# Substitutions in an antibody Fv against a DtxR-family repressor

The binder covered a helical face and an adjoining loop on an iron (metal) dependent repressor of the DtxR family from Eubacteriales. Every structure and every verdict on binding here came from computation, and none from experiment.

Target sequence: MHSNESAEDYLEAILVLGTKLPVVRSVDVSNELGYKKSSVSIAMKNLREKKYITMTDAGYIYLTEEGKKIAESVYERHQFFTNILQELGVSKEIASKDACRIEHVISQESFEAIKNHFKK

Starting Fv: VH: QVQLVQSGAEVKKPGASVKVSCKASGYSFTLYWMGWFRQAPGQGLEWIGDIHLYFDDINYNEIFKGKATMTADTSTNTAYMELSSLRSEDTAVYYCSRLGNNGQPEYWGQGTLVTVSS VL: DIQMTQRPDSLSASVGDRVTMSCKSSQSLYNSDYNINFLTWYQQKPGQPPKLLIYWASNRASGVPDRFSGSGSGTDFTFTISSLQPEDIATYYCQNTLNNRFTFGQGTKVEIK

Modelled complex:
């Protein structure tokens, strides 16, 4: 559970930081997630091996197409659950925190079923 | 297939307000900055402000603070920019733009002409 | 805010000519943390929104022909069309994007003789 959550957290962070910063570096990911630099360094090596990211000689991180698909899926789940919980009367702070917990543990089948239920 | 479709042209009198809409499609609406710009006839571009809904981050050009208001509706993927206390020098084409991964205005709406005349 | 000054205001050239224009900023656009100059070049044709050509001073955007190039650093930047084509008639703008503040130059209008 923890290793999957960590990989998805890193990929989502890289995706979102990439829309805010000119380039994304390991230090930016460390700052965003609040993780130690050594942990981030190990995670970046793992994500490169799985071909979810590339890194330039300058240390710039880019998502591959595969990595981007994973990151966008996690992002979609986060936004969906945050919105739904707020519609049900949960505060934004609690809704976002709980959405982060739900987005990593739910199967794609369950997510699609819930999403379809709330379309109307 | 990123698309930004803006509301139609407006003719306003001085002192009125205008609200320009920008409906986004083809991408995750809250993930990217949405910027607003204007261009007076025969002149260059002027930045009004930008908004990032994921980070809840809003920036205004100092000239437009108190005059422009940017909002968004995530249920319809629509951004709005309202300009108040209109004067003749506010006559311009107003653009929304989604900023790219490099922080640059990358995709632009078709523009909305706002004409302010008595 | 960072002021952007373009020169010349307008120019005329023949098809095939090398066209050069400059953009000067009131402050350095260089960020040493990223080793990037935050300077962007746009093309705008009448009745159309701007089109991104060059970002970070020298990087061509996807689909932009090789004849367009940018160079320079700090406060002094140059945009070049190596061989002017009829479809390049437009106004060209430089833009500062440092610190999420966007200021544009006044533009350089390019015409065919």
């Amino acid at each position: 559970m923890h290793s999957n959550e960590s990989a998805e957290d890193y990929l989502e962070a890289i995706l979102v930081l990439g829309t805010k910063l000119p380039v994304v570096r390991s230090v930016d990911v460390s700052n965003e997630l609040g993780y130690k630099k050594s942990s981030v360094s190990i995670a970046m090596k793992n994500l490169r091996e799985k071909k979810y990211i590339t890194m330039t000689d300058a240390g710039y991180i880019y998502l591959t197409e595969e990595g981007k698909k994973i990151a966008e899926s996690v992002y979609e789940r986060h936004q969906f659950f945050t919105n739904i919980l707020q519609e049900l009367g949960v505060s934004k702070e609690i809704a976002s925190k709980d959405a982060c917990r739900i987005e990593h543990v739910i199967s794609q089948e369950s997510f699609e079923a819930i999403k379809n239920h709330f379309k109307k | 297939q990123v698309q930004l479709v803006q509301s139609g042209a407006e003719v306003k009198k001085p002192g009125a307000s205008v609200k320009v809409s920008c409906k986004a499609s083809g991408y995750s609406f809250t993930l990217y900055w949405m910027g607003w710009f204007r261009q007076a006839p025969g002149q260059g571009l002027e930045w009004i402000g930008d908004i990032h809904l994921y980070f809840d981050d809003i920036n205004y050009n100092e000239i437009f603070k108190g005059k422009a208001t940017m909002t968004a509706d995530t249920s319809t993927n629509t951004a709005y920019m309202e300009l108040s206390s209109l004067r003749s020098e506010d006559t311009a084409v107003y653009y929304c733009s989604r900023l790219g991964n490099n922080g640059q205005p990358e995709y632009w709406g078709q523009g909305t002409l706002v004409t302010v005349s008595s | 805010d960072i002021q952007m000054t373009q020169r010349p205001d307008s120019l005329s050239a023949s098809v095939g000519d090398r066209v050069t224009m400059s953009c000067k900023s009131s402050q350095s656009l260089y960020n040493s943390d990223y080793n990037i100059n935050f300077l962007t070049w746009y093309q705008q044709k009448p009745g159309q929104p701007p089109k991104l050509l060059i970002y970070w001073a020298s990087n061509r955007a996807s689909g932009v022909p090789d004849r367009f190039s940018g160079s320079g650093s700090g406060t002094d930047f140059t945009f070049t069309i190596s061989s002017l084509q009829p479809e390049d008639i437009a106004t060209y703008y430089c833009q500062n994007t440092l610190n999420n503040r966007f200021t544009f130059g006044q533009g350089t209008k390019v015409e065919i003789k």

Numbering runs sequentially along each chain, and residues without a VH or VL label belong to the target. At the start, VH CDR-H1 and CDR-H2 lay across helical residues Leu15, Val16, Thr19, Lys20 and Tyr75, while VL met the loop at Pro22, Val23 and Arg25. Each mutant was made from the best design so far and compared with it.

## VH phenylalanine 55 to methionine

Changing VH phenylalanine 55 to methionine gave a mutant that scored below the starting design. The CDR-H2 ring had rested against Val16 and Lys20, and without it the complex could not be modelled reliably. A flexible chain may replace a flat ring poorly here.

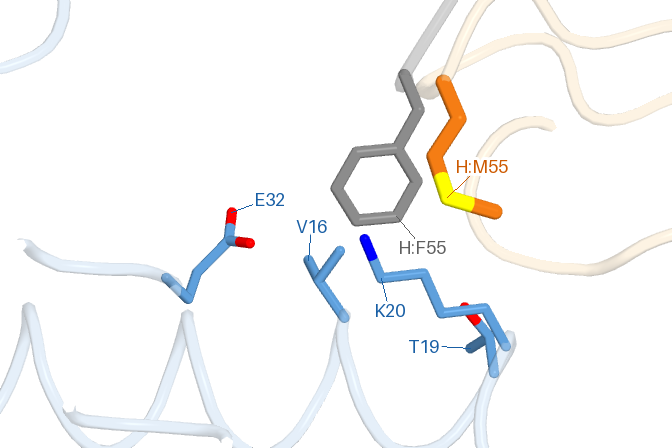
VH phenylalanine 55 to methionine near Val16 and Lys20, with the old side chain gray, the new one orange and target residues blue. Each close-up shows one of several predicted models, with close polar atoms joined by dashes; the text goes by what most predictions agree on, which may be fewer bonds.

## VH asparagine 101 to methionine

With VH asparagine 101 changed to methionine, the modelled interface improved. In CDR-H3, asparagine had only grazed Gly18, Thr19, Leu21 and Pro22, whereas methionine settled against Gly18 and Thr19. A longer nonpolar chain probably suited the surface that glycine leaves open. The substitution was kept.

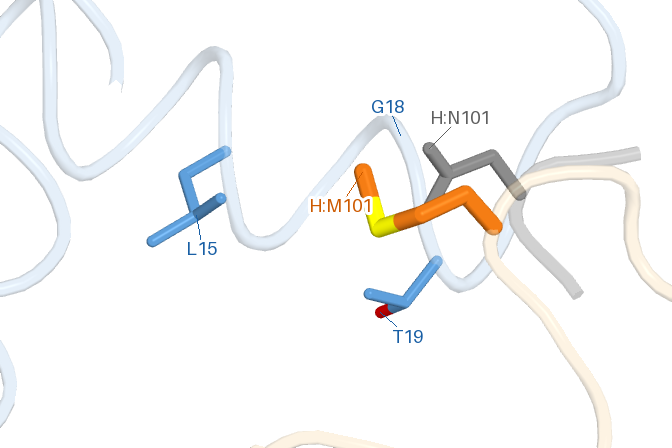
VH asparagine 101 to methionine beside Leu15, Gly18 and Thr19.

## VH phenylalanine 55 to methionine, VL tyrosine 34 to isoleucine

VH phenylalanine 55 to methionine, paired with VL tyrosine 34 to isoleucine, scored far below the best design so far. In CDR-L1, VL Tyr34 had covered Pro22 and Val23 and made a backbone hydrogen bond with Tyr60. The mutant's placement was uncertain, plausibly because both chains lost a contacting ring.

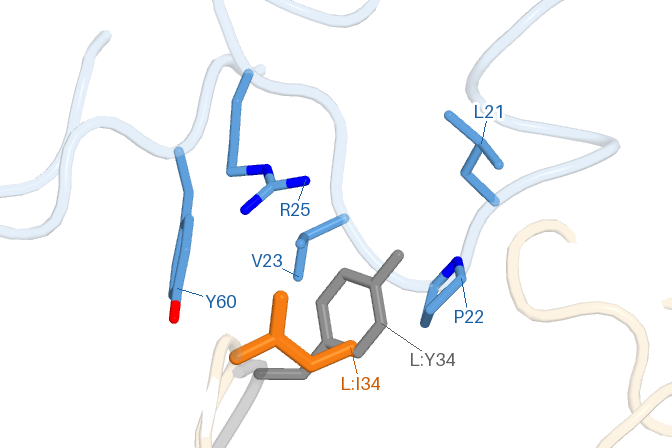
VL tyrosine 34 to isoleucine near Pro22, Val23, Arg25 and Tyr60.

## VH tyrosine 32 to glutamine, VL phenylalanine 38 to methionine

The mutant combining VH tyrosine 32 to glutamine and VL phenylalanine 38 to methionine was predicted to bind much more weakly. The rings had lain against Thr19 and Pro22 respectively. No dependable model remained, and neither substitution could be blamed alone.

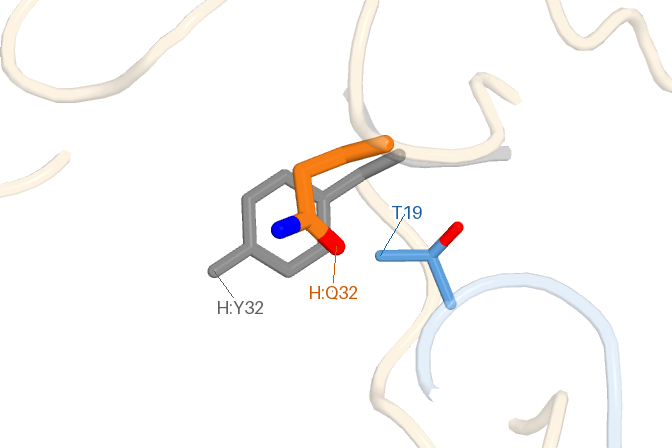
VH tyrosine 32 to glutamine beside Thr19.

## VH leucine 31 to arginine

Substituting VH leucine 31 to arginine made the modelled interface deteriorate sharply. This CDR-H1 leucine had nestled among Leu15, Val16, Thr19 and Tyr75, with backbone hydrogen bonds to Thr19 and Tyr75. The mutant found no convincing position, perhaps because a long, charged chain was ill suited to this largely nonpolar patch.

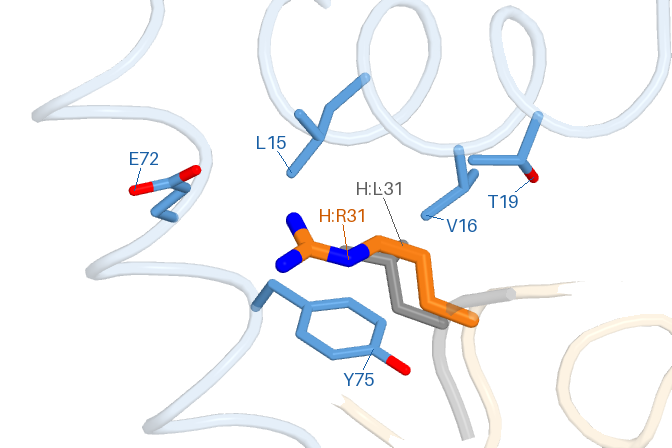
VH leucine 31 to arginine among Leu15, Val16, Thr19 and Tyr75.

## VH histidine 52 to tyrosine, glycine 100 to glutamate, methionine 101 to leucine

Together, VH histidine 52 to tyrosine, glycine 100 to glutamate and methionine 101 to leucine scored far below the best design so far. All had bordered Thr19, with VH His52 hydrogen-bonded to it and VH Gly100 just brushing it. Larger side chains may have crowded the threonine, but the model was too uncertain to tell.

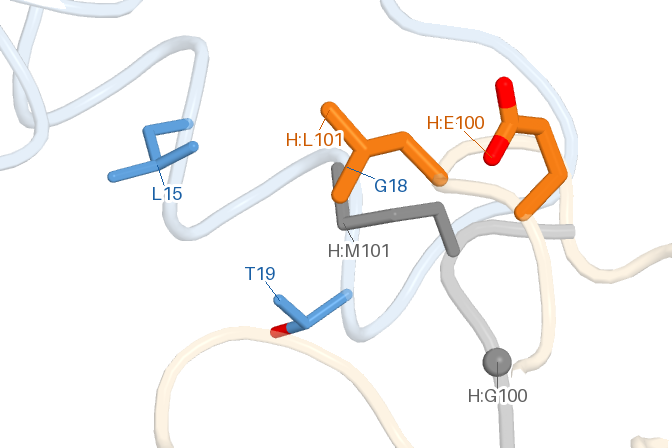
VH methionine 101 to leucine and glycine 100 to glutamate near Leu15, Gly18 and Thr19.

## VH tryptophan 33 to tyrosine, phenylalanine 55 to tyrosine

A mutant carrying VH tryptophan 33 to tyrosine and phenylalanine 55 to tyrosine was predicted to bind more tightly. VH Trp33 had hydrogen-bonded to the Thr19 backbone, while VH Tyr33 bonded to Lys20 instead, a natural partner for a hydroxyl. VH Tyr55 preserved the packing against Val16 and Lys20. Both were carried forward.

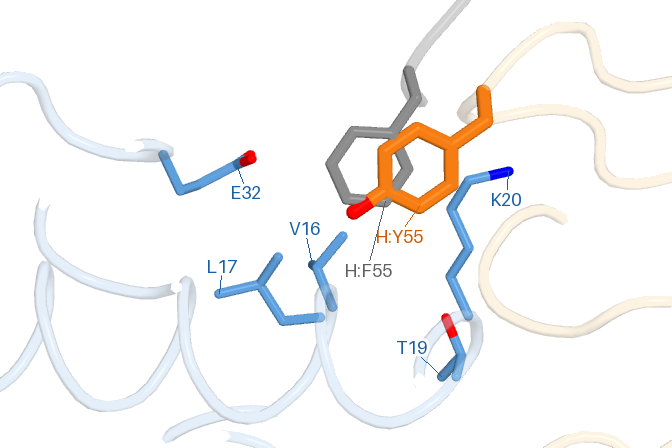
VH phenylalanine 55 to tyrosine beside Val16 and Lys20.

## VH leucine 31 to serine

VH leucine 31 to serine scored far below the best design so far. The binder could no longer be placed with confidence. Serine was probably too small and polar to cover Leu15, Val16, Thr19 and Tyr75 as leucine had.

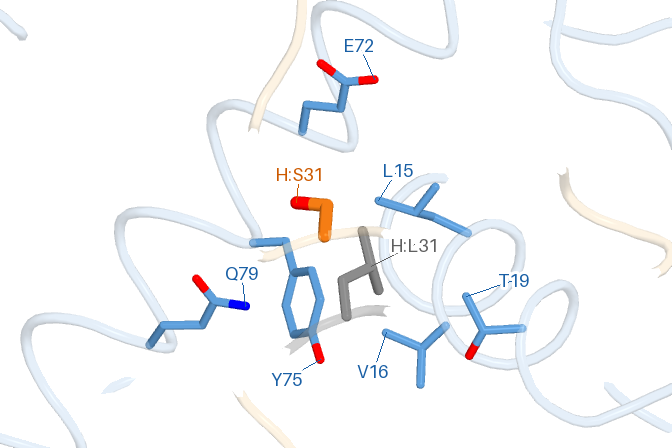
VH leucine 31 to serine among Leu15, Val16, Thr19 and Tyr75.

## VH tyrosine 32 to glutamate, tyrosine 54 to serine

After VH tyrosine 32 to glutamate and tyrosine 54 to serine, the modelled interface deteriorated greatly. VH Tyr32 had leaned on Thr19, and VH Tyr54 had bridged Val16 and Tyr75. Losing this much aromatic surface may explain why no trustworthy arrangement emerged.

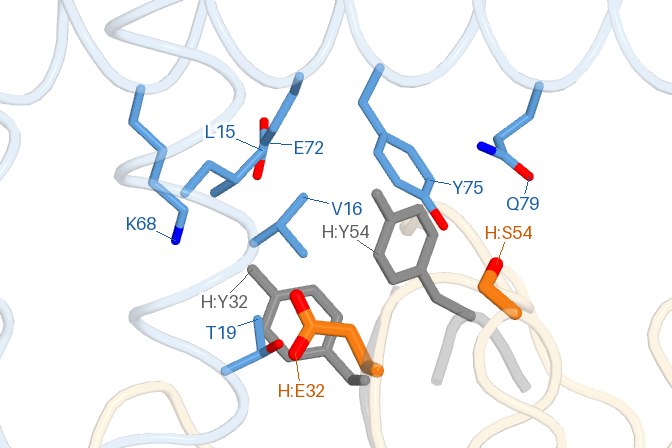
VH tyrosine 54 to serine and tyrosine 32 to glutamate near Val16, Thr19 and Tyr75, with the mutant laid onto the earlier design's pose.

## VH tyrosine 55 to asparagine, asparagine 102 to serine

Much weaker binding was predicted when VH tyrosine 55 to asparagine accompanied asparagine 102 to serine, and the binding geometry was unresolved. VH Asn102 had only skimmed Gly18 and Pro22, so losing the ring over Val16 and Lys20 seemed the likelier cause.

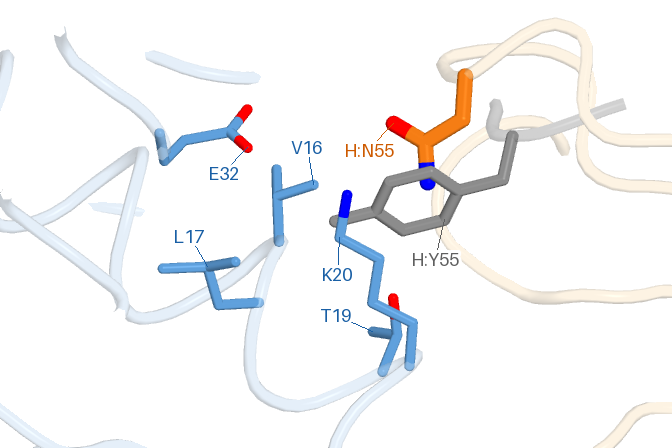
VH tyrosine 55 to asparagine near Val16 and Lys20.

## VH serine 28 to asparagine, aspartate 57 to glutamate, leucine 99 to lysine

The mutant with VH serine 28 to asparagine, aspartate 57 to glutamate and leucine 99 to lysine scored above the best design so far. VH 28 still touched Tyr75, VH 57 still formed a salt bridge with Lys20, and VH 99 still lacked a lasting target contact. These unchanged partners left the gain unexplained. All three substitutions were retained.

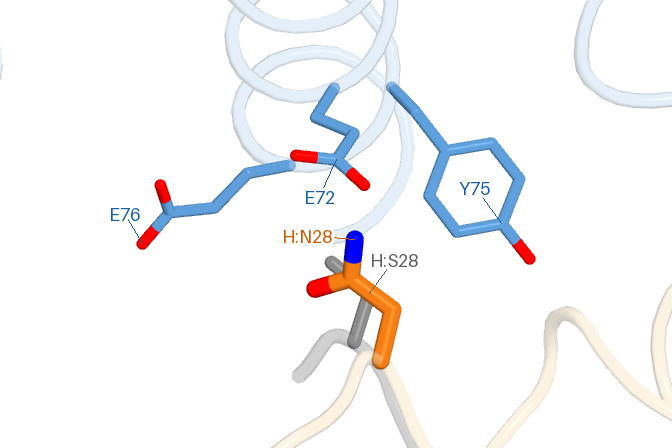
VH serine 28 to asparagine near Glu72, Tyr75 and Glu76.

## VH tyrosine 55 to phenylalanine

Reverting VH tyrosine 55 to phenylalanine left predicted binding about the same. Either ring covered Val16 and Lys20, although VH Met101 lost contact with Thr19. The hydroxyl appeared dispensable, hinting that VH Tyr33 had supplied the earlier gain. VH Tyr55 stayed.

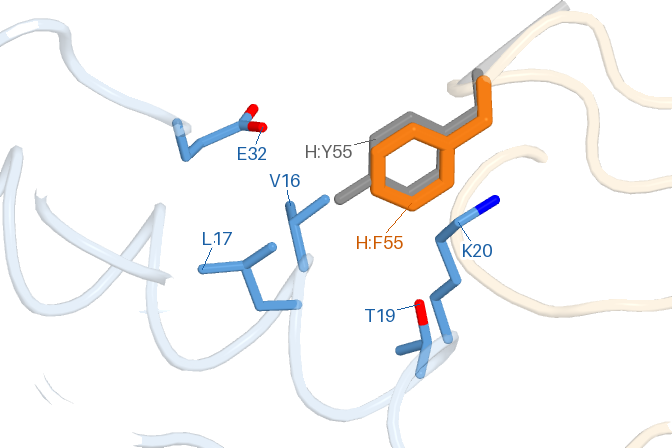
VH tyrosine 55 to phenylalanine beside Val16 and Lys20.

## VH asparagine 28 to serine, tyrosine 33 to valine, glutamate 57 to glutamine

With VH asparagine 28 to serine, tyrosine 33 to valine and glutamate 57 to glutamine, the modelled interface deteriorated. VH Ser28 still met Tyr75, but Lys20 lost its hydrogen bond to VH 33 and its salt bridge to VH 57, probably the main cost. VH Met101 also left Thr19. A new hydrogen bond from VH Tyr32 to Glu72 and packing of VH His52 against Thr19 did not compensate.

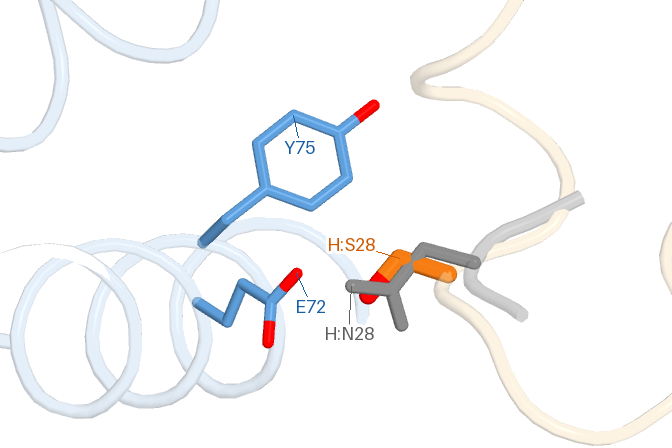
VH asparagine 28 to serine near Glu72 and Tyr75.

## VH methionine 101 to leucine, VL arginine 101 to histidine

VH methionine 101 to leucine with VL arginine 101 to histidine scored roughly level with the best design so far. Leucine kept the contacts with Gly18 and Thr19 and added Leu15, while VL 101 had no persistent target contact in either form. Leucine's apparent acceptability suggested that VH Tyr52 or VH Glu100 had caused the earlier drop. The pair was not adopted.

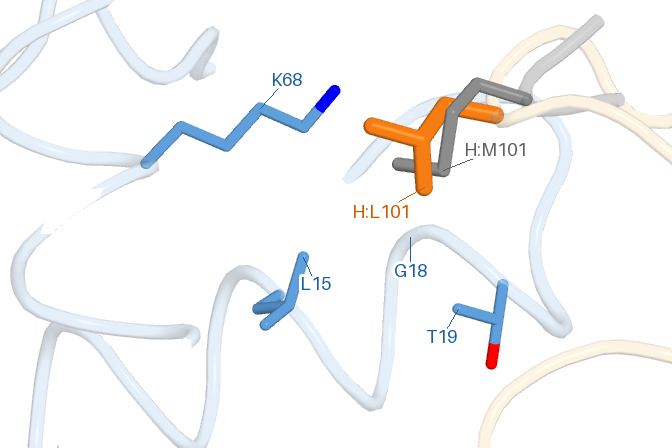
VH methionine 101 to leucine beside Leu15, Gly18 and Thr19.

## VH leucine 31 to asparagine

Changing VH leucine 31 to asparagine was predicted to weaken binding greatly. Asparagine kept the backbone hydrogen bond to Thr19 and the contact with Tyr75, but no longer packed against Leu15, Val16 or Thr19. VH Thr30 and VH Tyr33 gained some packing, while VH Met101 lost Thr19. Since the amide is close to leucine in size, nonpolar character seemed to matter most.

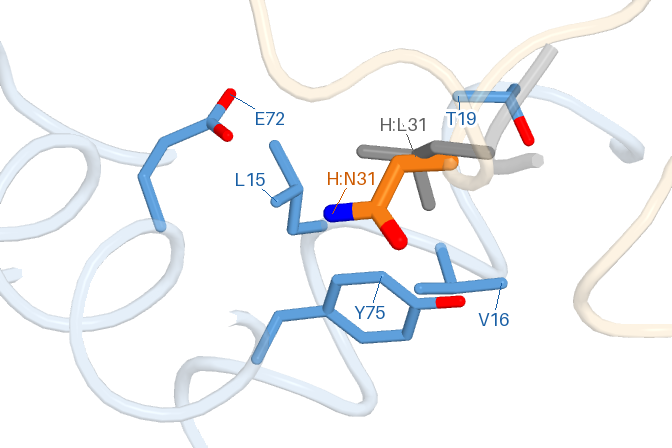
VH leucine 31 to asparagine among Leu15, Val16, Thr19 and Tyr75.

## VH proline 105 to glycine

The modelled interface improved with VH proline 105 to glycine. Neither residue held a target contact, but VH Asn102 gained a hydrogen bond to the Pro22 backbone and packing against Tyr62, and VL Tyr34 reached Arg25. Glycine may have freed CDR-H3 to settle closer. It was carried forward.

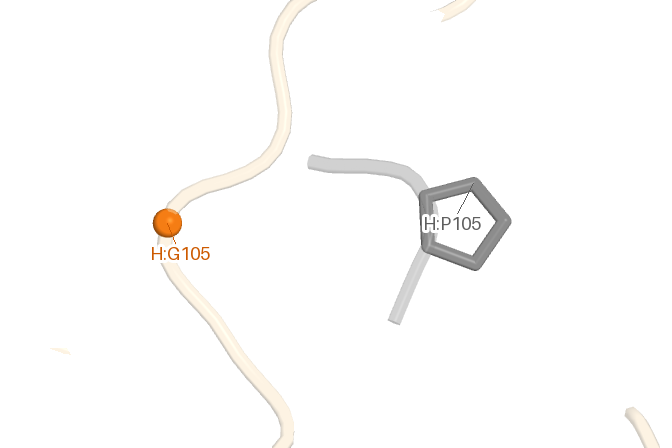
VH proline 105 to glycine, with the old binder laid onto the new pose and no target residue close enough to draw.

## VH tyrosine 55 to glutamine

VH tyrosine 55 to glutamine scored far below the best design so far. Glutamine touched Lys20 but not Val16, and Lys20 lost its hydrogen bond to VH Tyr33 and its salt bridge to VH Glu57. New hydrogen bonds to Gln79 and Tyr75 did not offset this. The ring may have helped hold the lysine among its partners.

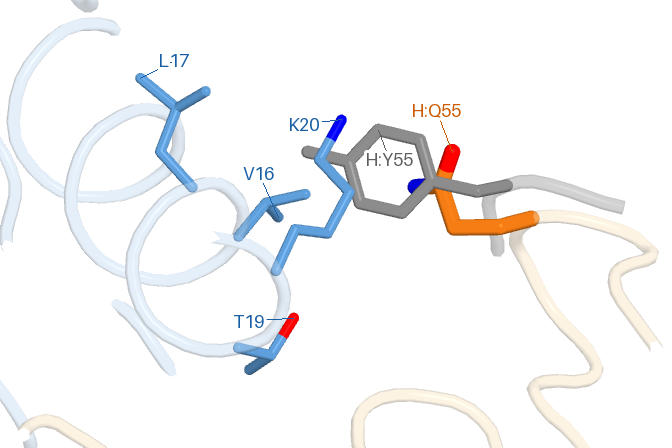
VH tyrosine 55 to glutamine beside Val16 and Lys20.

## What the target wants from a binder

The best design overall carried VH Asn28, Tyr33, Tyr55, Glu57, Lys99, Met101 and Gly105, with VL unchanged. It scored far above the start, and its interface was modelled with confidence.

Final Fv: VH: QVQLVQSGAEVKKPGASVKVSCKASGYNFTLYYMGWFRQAPGQGLEWIGDIHLYYDEINYNEIFKGKATMTADTSTNTAYMELSSLRSEDTAVYYCSRKGMNGQGEYWGQGTLVTVSS VL: DIQMTQRPDSLSASVGDRVTMSCKSSQSLYNSDYNINFLTWYQQKPGQPPKLLIYWASNRASGVPDRFSGSGSGTDFTFTISSLQPEDIATYYCQNTLNNRFTFGQGTKVEIK

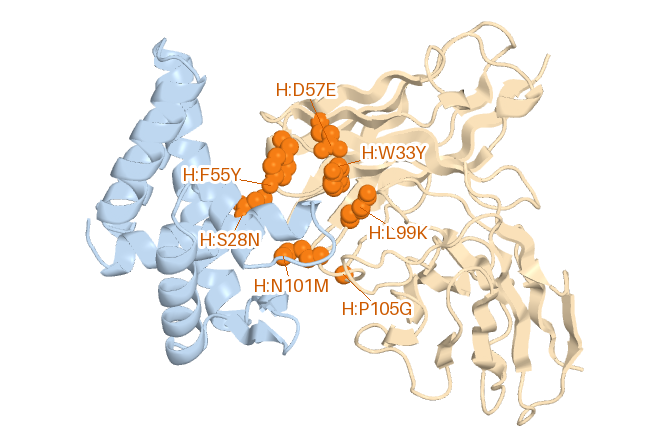
The final complex, with the target pale blue, the binder pale orange and side chains differing from the start as orange spheres.

The predictions favored leucine at VH 31, against Leu15, Val16, Thr19 and Tyr75, and an aromatic ring at VH 55, over Val16 and Lys20. They also favored methionine or leucine at VH 101 beside Gly18, and glycine over proline at VH 105. Lys20 appeared best served by a hydrogen-bonding tyrosine at VH 33 and an acid at VH 57. Salt bridges from VH Asp56 to Lys92 and VL Asp33 to Arg25 were present but untested.

The predictions disfavored polar or charged residues at VH 31 and nonaromatic ones at VH 55. On weaker evidence from combined substitutions, they also argued against removing the rings at VH 32, VH 54, VL 34 and VL 38, or enlarging VH 52 and VH 100 beside Thr19.